User: The target is Immunity protein 53 from Flavobacteriaceae: MKIKWEPYNPEWIIEIAKEQIPEENEIIDNLKQCIKCFKESKAYYYFVYSENPNEPNSDWQFDENIILYSKENGEIVLDILKGKKIGGIEFLSRL

The starting binder is a nanobody, numbered sequentially along its chain: EVQVVESGGGLVQPGGSLRLSCAASGFTFGFGNIYVGWYRQAPGNQHERVAIISRSGITIYPDSVKGRFTISRDNAKNTGYLQMNSLKSEDTAVYYCATSALDDDGDEYEYWGQGTQVTVSS

Here is the predicted structure of the unmutated complex.
Amino acid sequence: MKIKWEPYNPEWIIEIAKEQIPEENEIIDNLKQCIKCFKESKAYYYFVYSENPNEPNSDWQFDENIILYSKENGEIVLDILKGKKIGGIEFLSRL
Amino acid sequence: EVQVVESGGGLVQPGGSLRLSCAASGFTFGFGNIYVGWYRQAPGNQHERVAIISRSGITIYPDSVKGRFTISRDNAKNTGYLQMNSLKSEDTAVYYCATSALDDDGDEYEYWGQGTQVTVSS
């Protein structure tokens, strides 16, 4: 299957992150880089992609998740990678 | 091809327990990238969602089973689980696991198992 990257506007995520996790400056700065995504499903968008997540030398190395609350999009989970890169976003209300 | 297969159903007395398994295969991005949903259907009724576990491990239950059912997943074994405790006669149903994933053309589809029967009776 081919990876279909499309433009994305992360501003709504940046806004709620500044309200809910204002101390996470590096994460908020890295959200500014989420200007394209791969929509794996209606409920999950990748901002960084690897065919082999969490394997040695993978670009997608999971570190932690952060749960944020959005009025429009409901509860979401940010998957944070090692180095504070934003790996993807899960929309729990779309499950 | 994406497949999900349920197992572990059976006959049990009220108050008893069962553990259902959902074996999953064929996902382009691996089992760790999908949610697992458990649904049930009794004769004459629509499907009722009884548990969701997201790819991030977040669980969701309706009030009818909250506190009695526990969903979990083992990503190393590509398997989801539904632990059902304190079973009641109204839990009698065919139980299905399901998820959604992209096909080869990039279109999202739901994938459902064939179901496993759970019967709670004296």
């Amino acid at each position: 299957m081919k990876i279909k990257w499309e433009p994305y506007n992360p501003e709504w995520i940046i806004e709620i992150a500044k309200e809910q996790i204002p101390e996470e400056n590096e994460i908020i700065d890295n959200l500014k880089q989420c200007i394209k995504c791969f929509k794996e499903s209606k409920a999950y968008y990748y901002f960084v992609y690897s065919e082999n997540p969490n394997e040695p030398n993978s670009d997608w190395q999971f570190d932690e998740n952060i749960i944020l609350y959005s009025k429009e999009n409901g509860e979401i989970v940010l998957d944070i990678l090692k180095g504070k890169k934003i790996g993807g976003i899960e929309f729990l209300s779309r499950l | 091809e994406v497949q999900v297969v349920e197992s572990g159903g059976g006959l049990v007395q009220p108050g008893g327990s069962l553990r259902l398994s959902c074996a999953a295969s064929g996902f382009t991005f691996g089992f760790g990238n999908i949610y697992v949903g458990w649904y049930r259907q009794a004769p004459g009724n629509q499907h009722e969602r009884v548990a969701i576990i997201s790819r991030s491990g977040i669980t969701i239950y309706p009030d009818s089973v909250k506190g009695r059912f526990t969903i979990s997943r083992d990503n190393a074994k590509n398997t989801g689980y539904l632990q059902m405790n304190s079973l009641k006669s109204e839990d009698t149903a065919v139980y299905y696991c399901a998820t959604s994933a992209l096909d080869d053309d990039g279109d999202e589809y739901e994938y459902w198992g064939q179901g496993t029967q759970v019967t709670v009776s004296s």

Advisor: All structures and binding effects discussed here are computed predictions, not measurements.

User: After S56→V in the binder's CDR2, does binding go down?

Advisor: Yes, predicted binding goes down. S56 rests against target V77 and hydrogen-bonds to target E90 through both side chain and backbone. The variant has no reliable pose, possibly because valine replaces the bonding hydroxyl with a nonpolar branch. The starting design remains the baseline.

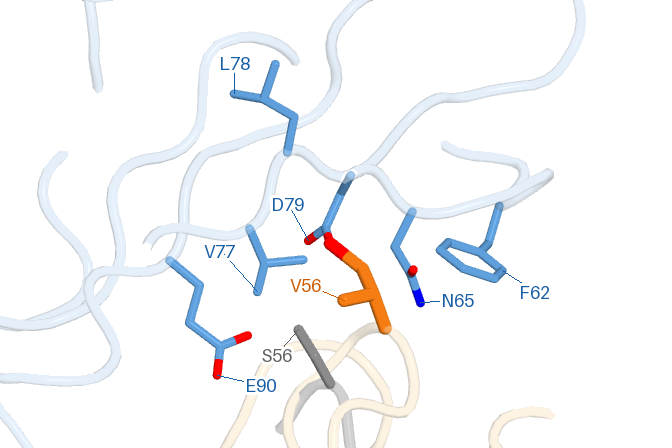
S56→V is shown near target V77, D79 and E90, with the old side chain gray, the new one orange and target residues blue. Each close-up shows one of several predicted models, with close polar atoms joined by dashes; some don't hold up in repeat predictions, and the text doesn't count them.

User: Would N33→D + L102→Y, in CDR1 and CDR3, outcompete the baseline?

Advisor: No, it is predicted to lose. Binder N33 hydrogen-bonds to target Y46, and binder L102 lies against target M1 and E40. With both replaced, the binding geometry is uncertain. An added negative charge near E40 could be unfavorable, but this design cannot separate the two changes. Neither is kept.

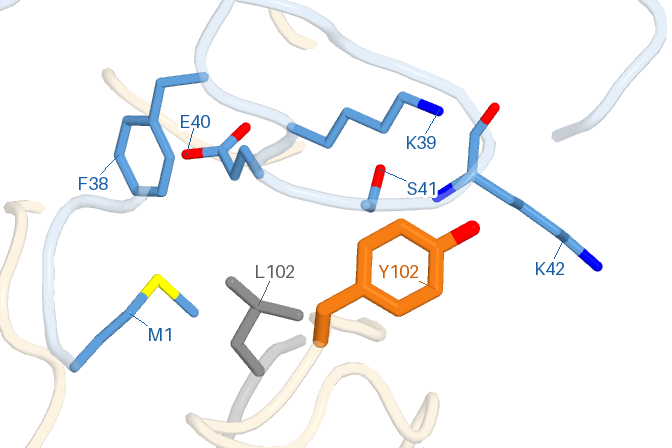
L102→Y is shown with target M1, F38, E40 and S41.

User: Is the S56→R variant a stronger binder?

Advisor: No, it is modelled as weaker, so serine stays. Arginine might seem a natural partner for target E90, yet no dependable pose emerges. Fitting beside target V77 and E90 may matter more than carrying a complementary charge.

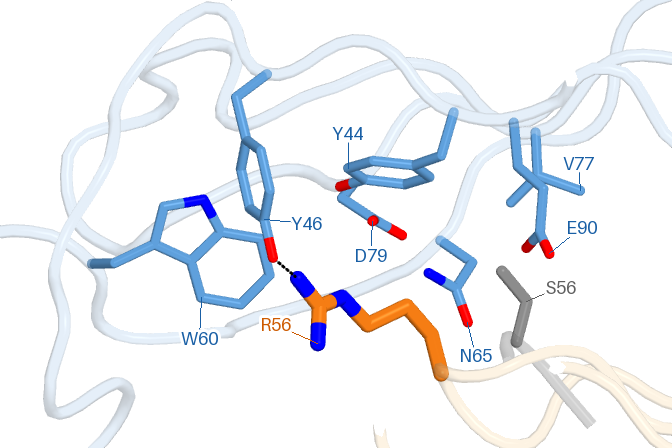
S56→R is shown with target N65, V77, D79 and E90.

User: Does N33→R + I34→G in CDR1 enhance binding?

Advisor: Yes, it enhances predicted binding and becomes the baseline. Position 33 gives up its hydrogen bond to target Y46. Arginine instead lies against target E40 and Y49, forms a salt bridge with E40, and hydrogen-bonds to Y49 and the backbone of target E51. A long, positive side chain plausibly suits this acidic, aromatic patch. Position 34 has no persistent target contact before or after, but glycine could alter the loop's shape, so neither change gets sole credit.

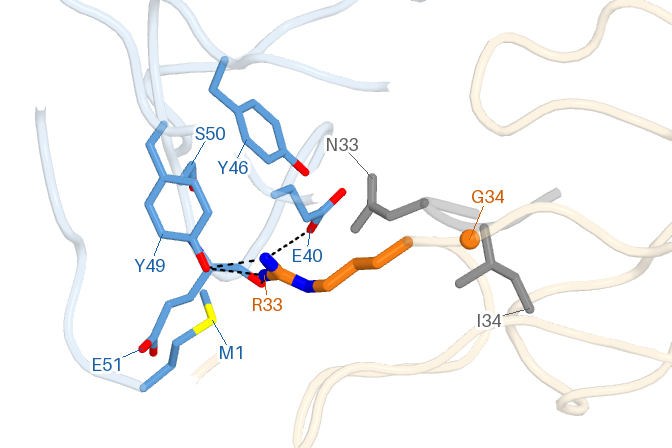
N33→R + I34→G is shown with target E40, Y46, Y49 and E51.

User: Is L102→Y on its own worth pursuing?

Advisor: Not for binding, which is predicted to stay about level. Leucine touches target E40, whereas tyrosine touches target S41, and binder R33 stops packing against E40. This looks like an exchange of contacts with no net benefit, and the baseline keeps L102.

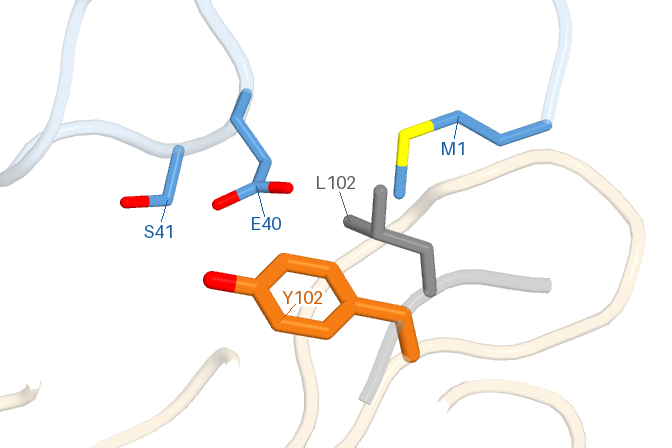
L102→Y is shown with target M1, E40 and S41.

User: Does binding drop after S54→L + S56→F in CDR2?

Advisor: Yes, it is predicted to drop sharply. Both baseline serines hydrogen-bond to target E90, and S56 also bonds to target D79 while touching V77. The variant cannot be placed with confidence. Bulky nonpolar groups probably crowd these carboxylates while depriving them of bonding partners. Both serines stay.

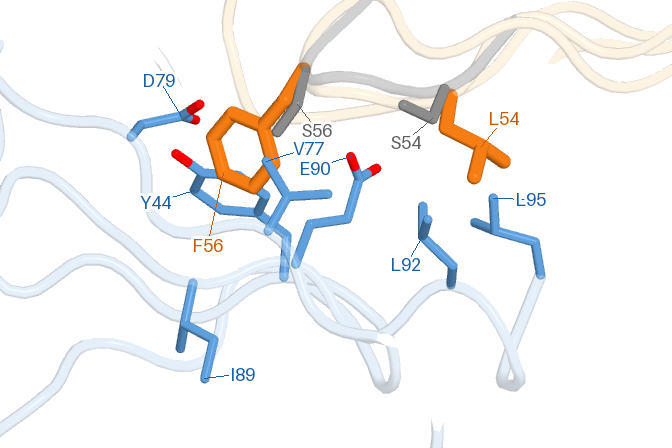
S54→L + S56→F is laid onto the earlier design's pose, beside target V77, D79, E90 and L95.

User: Would I58→V in CDR2 outcompete the baseline?

Advisor: No, it would be expected to lose, so I58 stays. Isoleucine sits against the target's hydrophobic V77 and L92. Valine keeps those neighbors and adds target I67, so the contacts alone do not explain the loss. The smaller side chain may fill the space less well.

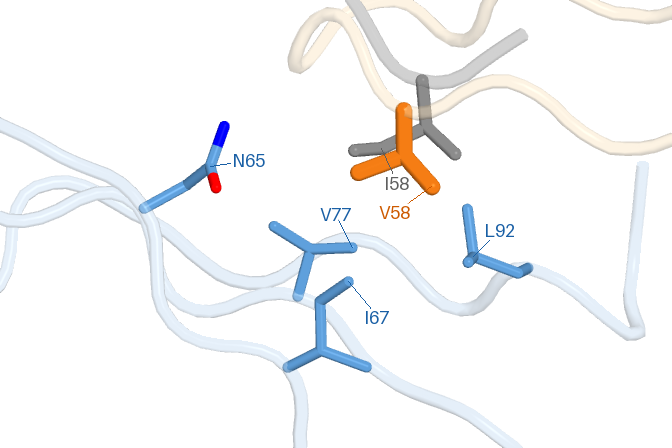
I58→V is shown with target I67, V77 and L92.

User: Does S54→N + S56→L make a stronger binder?

Advisor: No, it is predicted to be far weaker and is set aside. The serines' hydrogen-bond network with target D79 and E90 gives way to an uncertain pose. Asparagine can donate hydrogen bonds but has a different reach, and leucine's side chain offers none. Either change could be responsible.

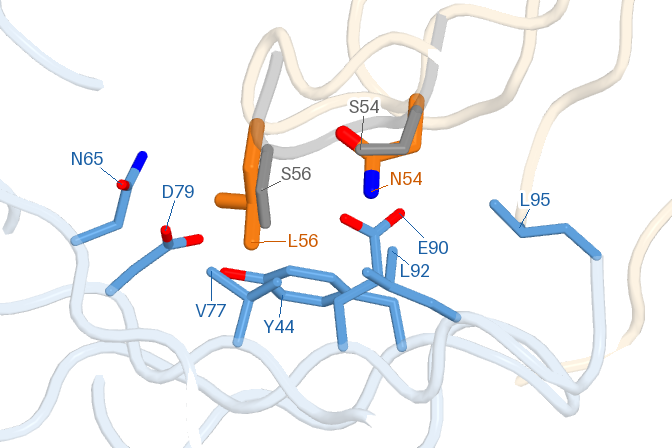
S54→N + S56→L is laid onto the earlier design's pose, beside target V77, D79 and E90.

User: Does R33→P in CDR1 enhance binding?

Advisor: Yes, modelled binding improves, making this the new baseline. Arginine's contacts with target E40, Y49 and E51 disappear, salt bridge included, and proline makes no lasting contact of its own. However, binder F31 now settles against target Y46, Y49 and P53. Proline restricts the backbone, so it may shape the loop to present F31 to this largely aromatic surface.

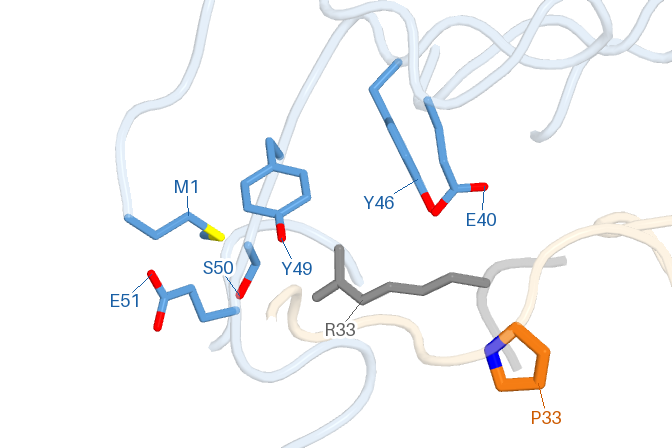
R33→P is shown with target E40, Y46, Y49 and E51.

User: Is R55→Y in CDR2 worth pursuing?

Advisor: No, it is predicted to bind much worse, so R55 stays. Arginine forms a salt bridge with target E40, leans on target Y44 and has a backbone hydrogen bond to target E90. Tyrosine yields no trustworthy pose. Its ring could in principle pack against Y44, but cannot supply the positive charge, which may explain the loss.

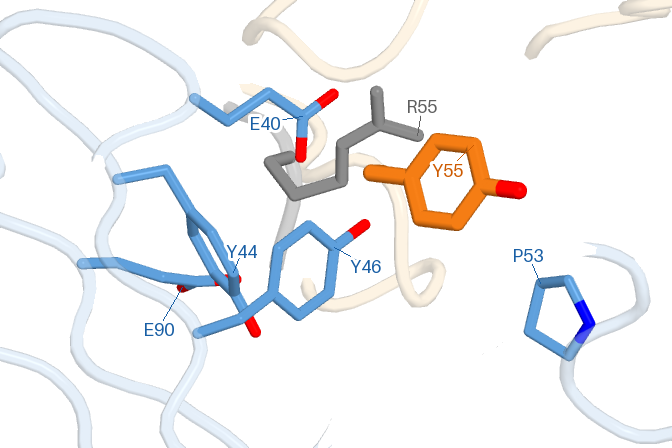
R55→Y is shown with target E40, Y44, Y46 and E90.

User: After R55→K + S56→E, does binding go down?

Advisor: Yes, steeply in the prediction, and the baseline holds. The variant's placement is unresolved. Lysine retains the charge that pairs with target E40 but lacks arginine's flat bonding group. Glutamate puts a negative charge where serine bonds to target N65, D79 and E90. Repulsion from those acidic residues is plausible, though the changes are not tested separately.

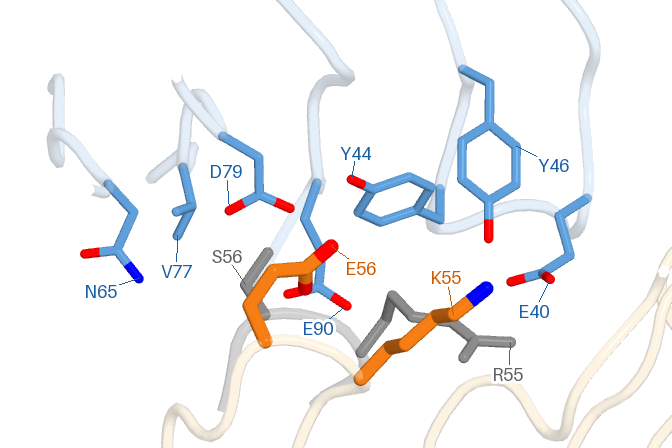
R55→K + S56→E is laid onto the earlier design's pose, beside target E40, Y44, D79 and E90.

User: Would S54→T + S56→T outcompete the baseline?

Advisor: No, it is expected to lose by a wide margin and is dropped. Threonine preserves the hydroxyls that the serines offer to target D79 and E90, yet no convincing pose results. This suggests that at least one of these positions cannot accommodate even an added methyl branch.

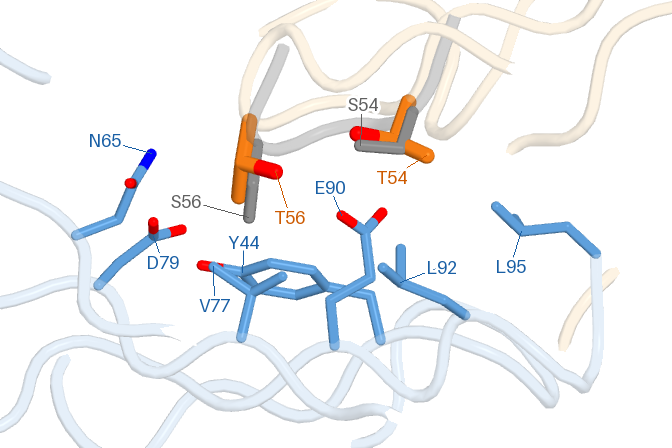
S54→T + S56→T is laid onto the earlier design's pose, beside target N65, D79 and E90.

User: Is the D104→E variant, in CDR3, a stronger binder?

Advisor: Yes, it is computed to be stronger and becomes the baseline. Aspartate has no persistent target contact, while the longer glutamate just grazes target M1 and K2. Elsewhere, binder F29 gains packing against target Y46, and binder L102 against target M1. Attraction to K2 or a small shift in how the loops sit may help, but such faint direct contact leaves the cause uncertain.

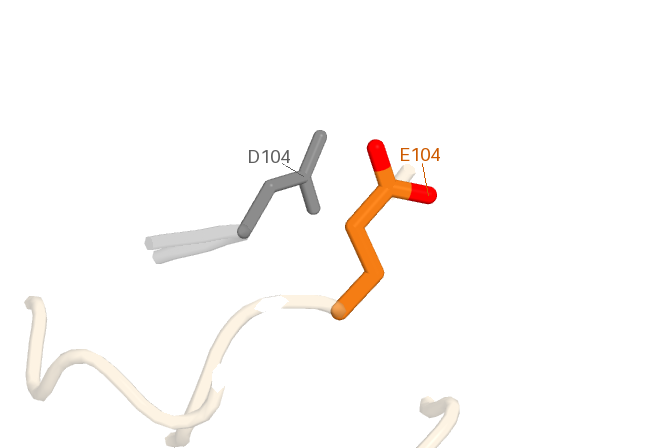
D104→E is shown with no target residue close enough to be drawn.

User: Does D107→T in CDR3 enhance binding?

Advisor: No, it greatly reduces predicted binding, so D107 stays. Aspartate forms a salt bridge with target K4, whereas neutral threonine finds no steady partner. Target Y46 also loses its packing with binder F29 and the hydrogen bond it has with binder R55 in this baseline. The salt bridge may therefore help position the wider interface.

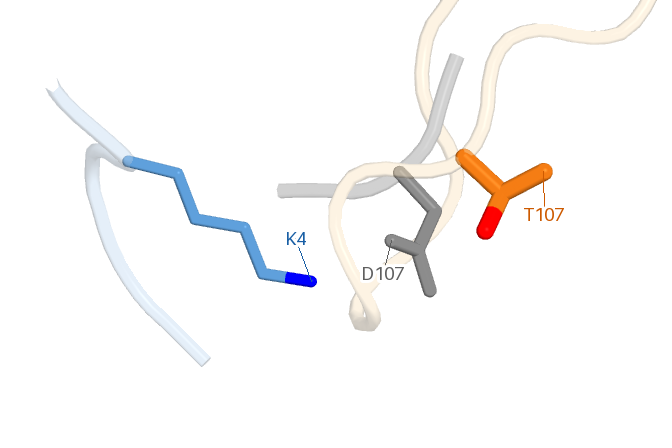
D107→T is shown with target K4.

User: Is D105→Y in CDR3 worth pursuing?

Advisor: No, modelled binding is far worse, and D105 is retained. Aspartate only brushes target K2 and K4. Tyrosine gains a backbone hydrogen bond to K4, but binder F29 and R55 lose their respective packing and hydrogen bond with target Y46, and binder L102 leaves target M1. Removing negative charge near the lysines, or adding a large ring, may shift the binder at a cost the new bond cannot repay.

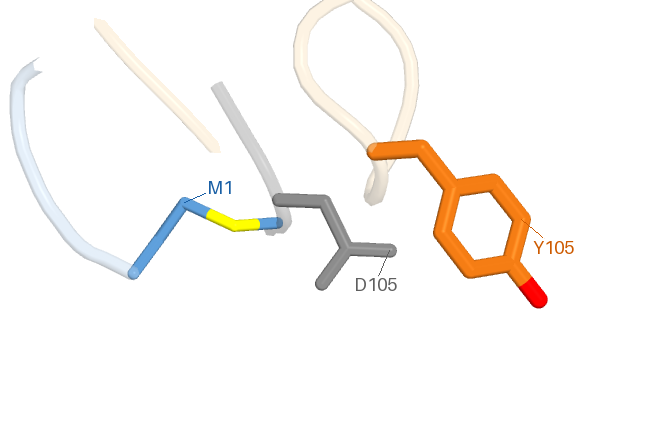
D105→Y is shown with target M1.

User: Does binding fall with S54→N + L102→K?

Advisor: Yes, it is predicted to fall a long way, and neither change is kept. Binder S54 bonds to target E90 and touches L95, while binder L102 nestles against target M1, F38 and E40. The variant has no well-defined pose. Lysine could pair with E40 but may suit the nonpolar M1 and F38 poorly, and asparagine may disturb the fit at E90.

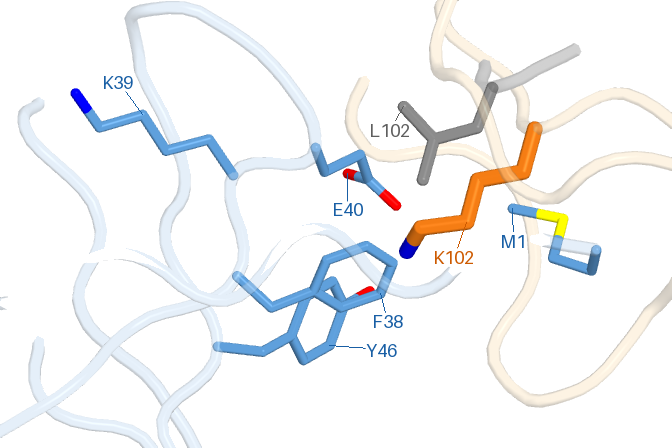
L102→K is laid onto the earlier design's pose, beside target M1, F38 and E40.

User: Would G30→F in CDR1 outcompete the baseline?

Advisor: No, the prediction is that it would lose, so G30 stays. Glycine lightly skims target E51 and P53, while phenylalanine packs against target M1 and E51. Added packing does not explain the decline. The loop may need glycine's flexibility between binder F29 and F31.

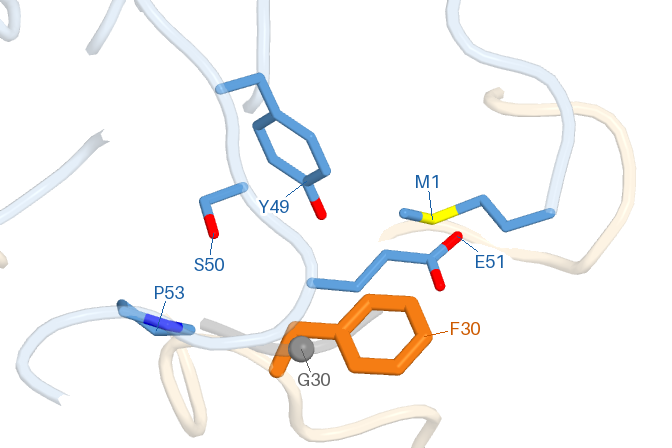
G30→F is shown with target M1, E51 and P53.

User: Which design is best overall?

Advisor: The one carrying N33→P + I34→G + D104→E, which is predicted to bind far better than the start, with a confidently modelled interface.

Its sequence is: EVQVVESGGGLVQPGGSLRLSCAASGFTFGFGPGYVGWYRQAPGNQHERVAIISRSGITIYPDSVKGRFTISRDNAKNTGYLQMNSLKSEDTAVYYCATSALDEDGDEYEYWGQGTQVTVSS

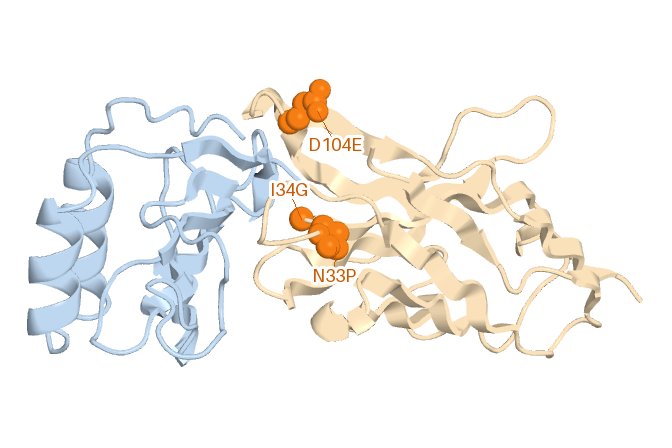
The final complex is shown with the target pale blue, the binder pale orange and side chains that differ from the start as orange spheres.

User: What does this target want from a binder?

Advisor: In CDR2, the predictions favor small hydrogen-bond donors: S54 and S56 at target E90, with S56 also reaching D79. They favor arginine at 55 against target E40, Y44 and Y46, and isoleucine over valine at 58 against target V77 and L92. Binder Y35, R49 and I52 hold target L95, though no design varies them.

In CDR1, the aromatic F29 and F31 cover the target surface around Y46 and Y49, apparently supported by G30 and P33, with G34's own contribution unknown. In CDR3, hydrophobic L102 meets target M1 and F38, although tyrosine is tolerated in an earlier baseline, and binder E108 bonds to the backbone of target S41 and K42. Acidic side chains are favored at 104, 105 and 107, near target K2 and K4.

The predictions argue against enlarging the serine pair, replacing R55, removing the charge at 105 or 107, or putting a bulky ring at 30. They also caution against judging a change by its own contacts alone, since what it does to the rest of the interface may matter more.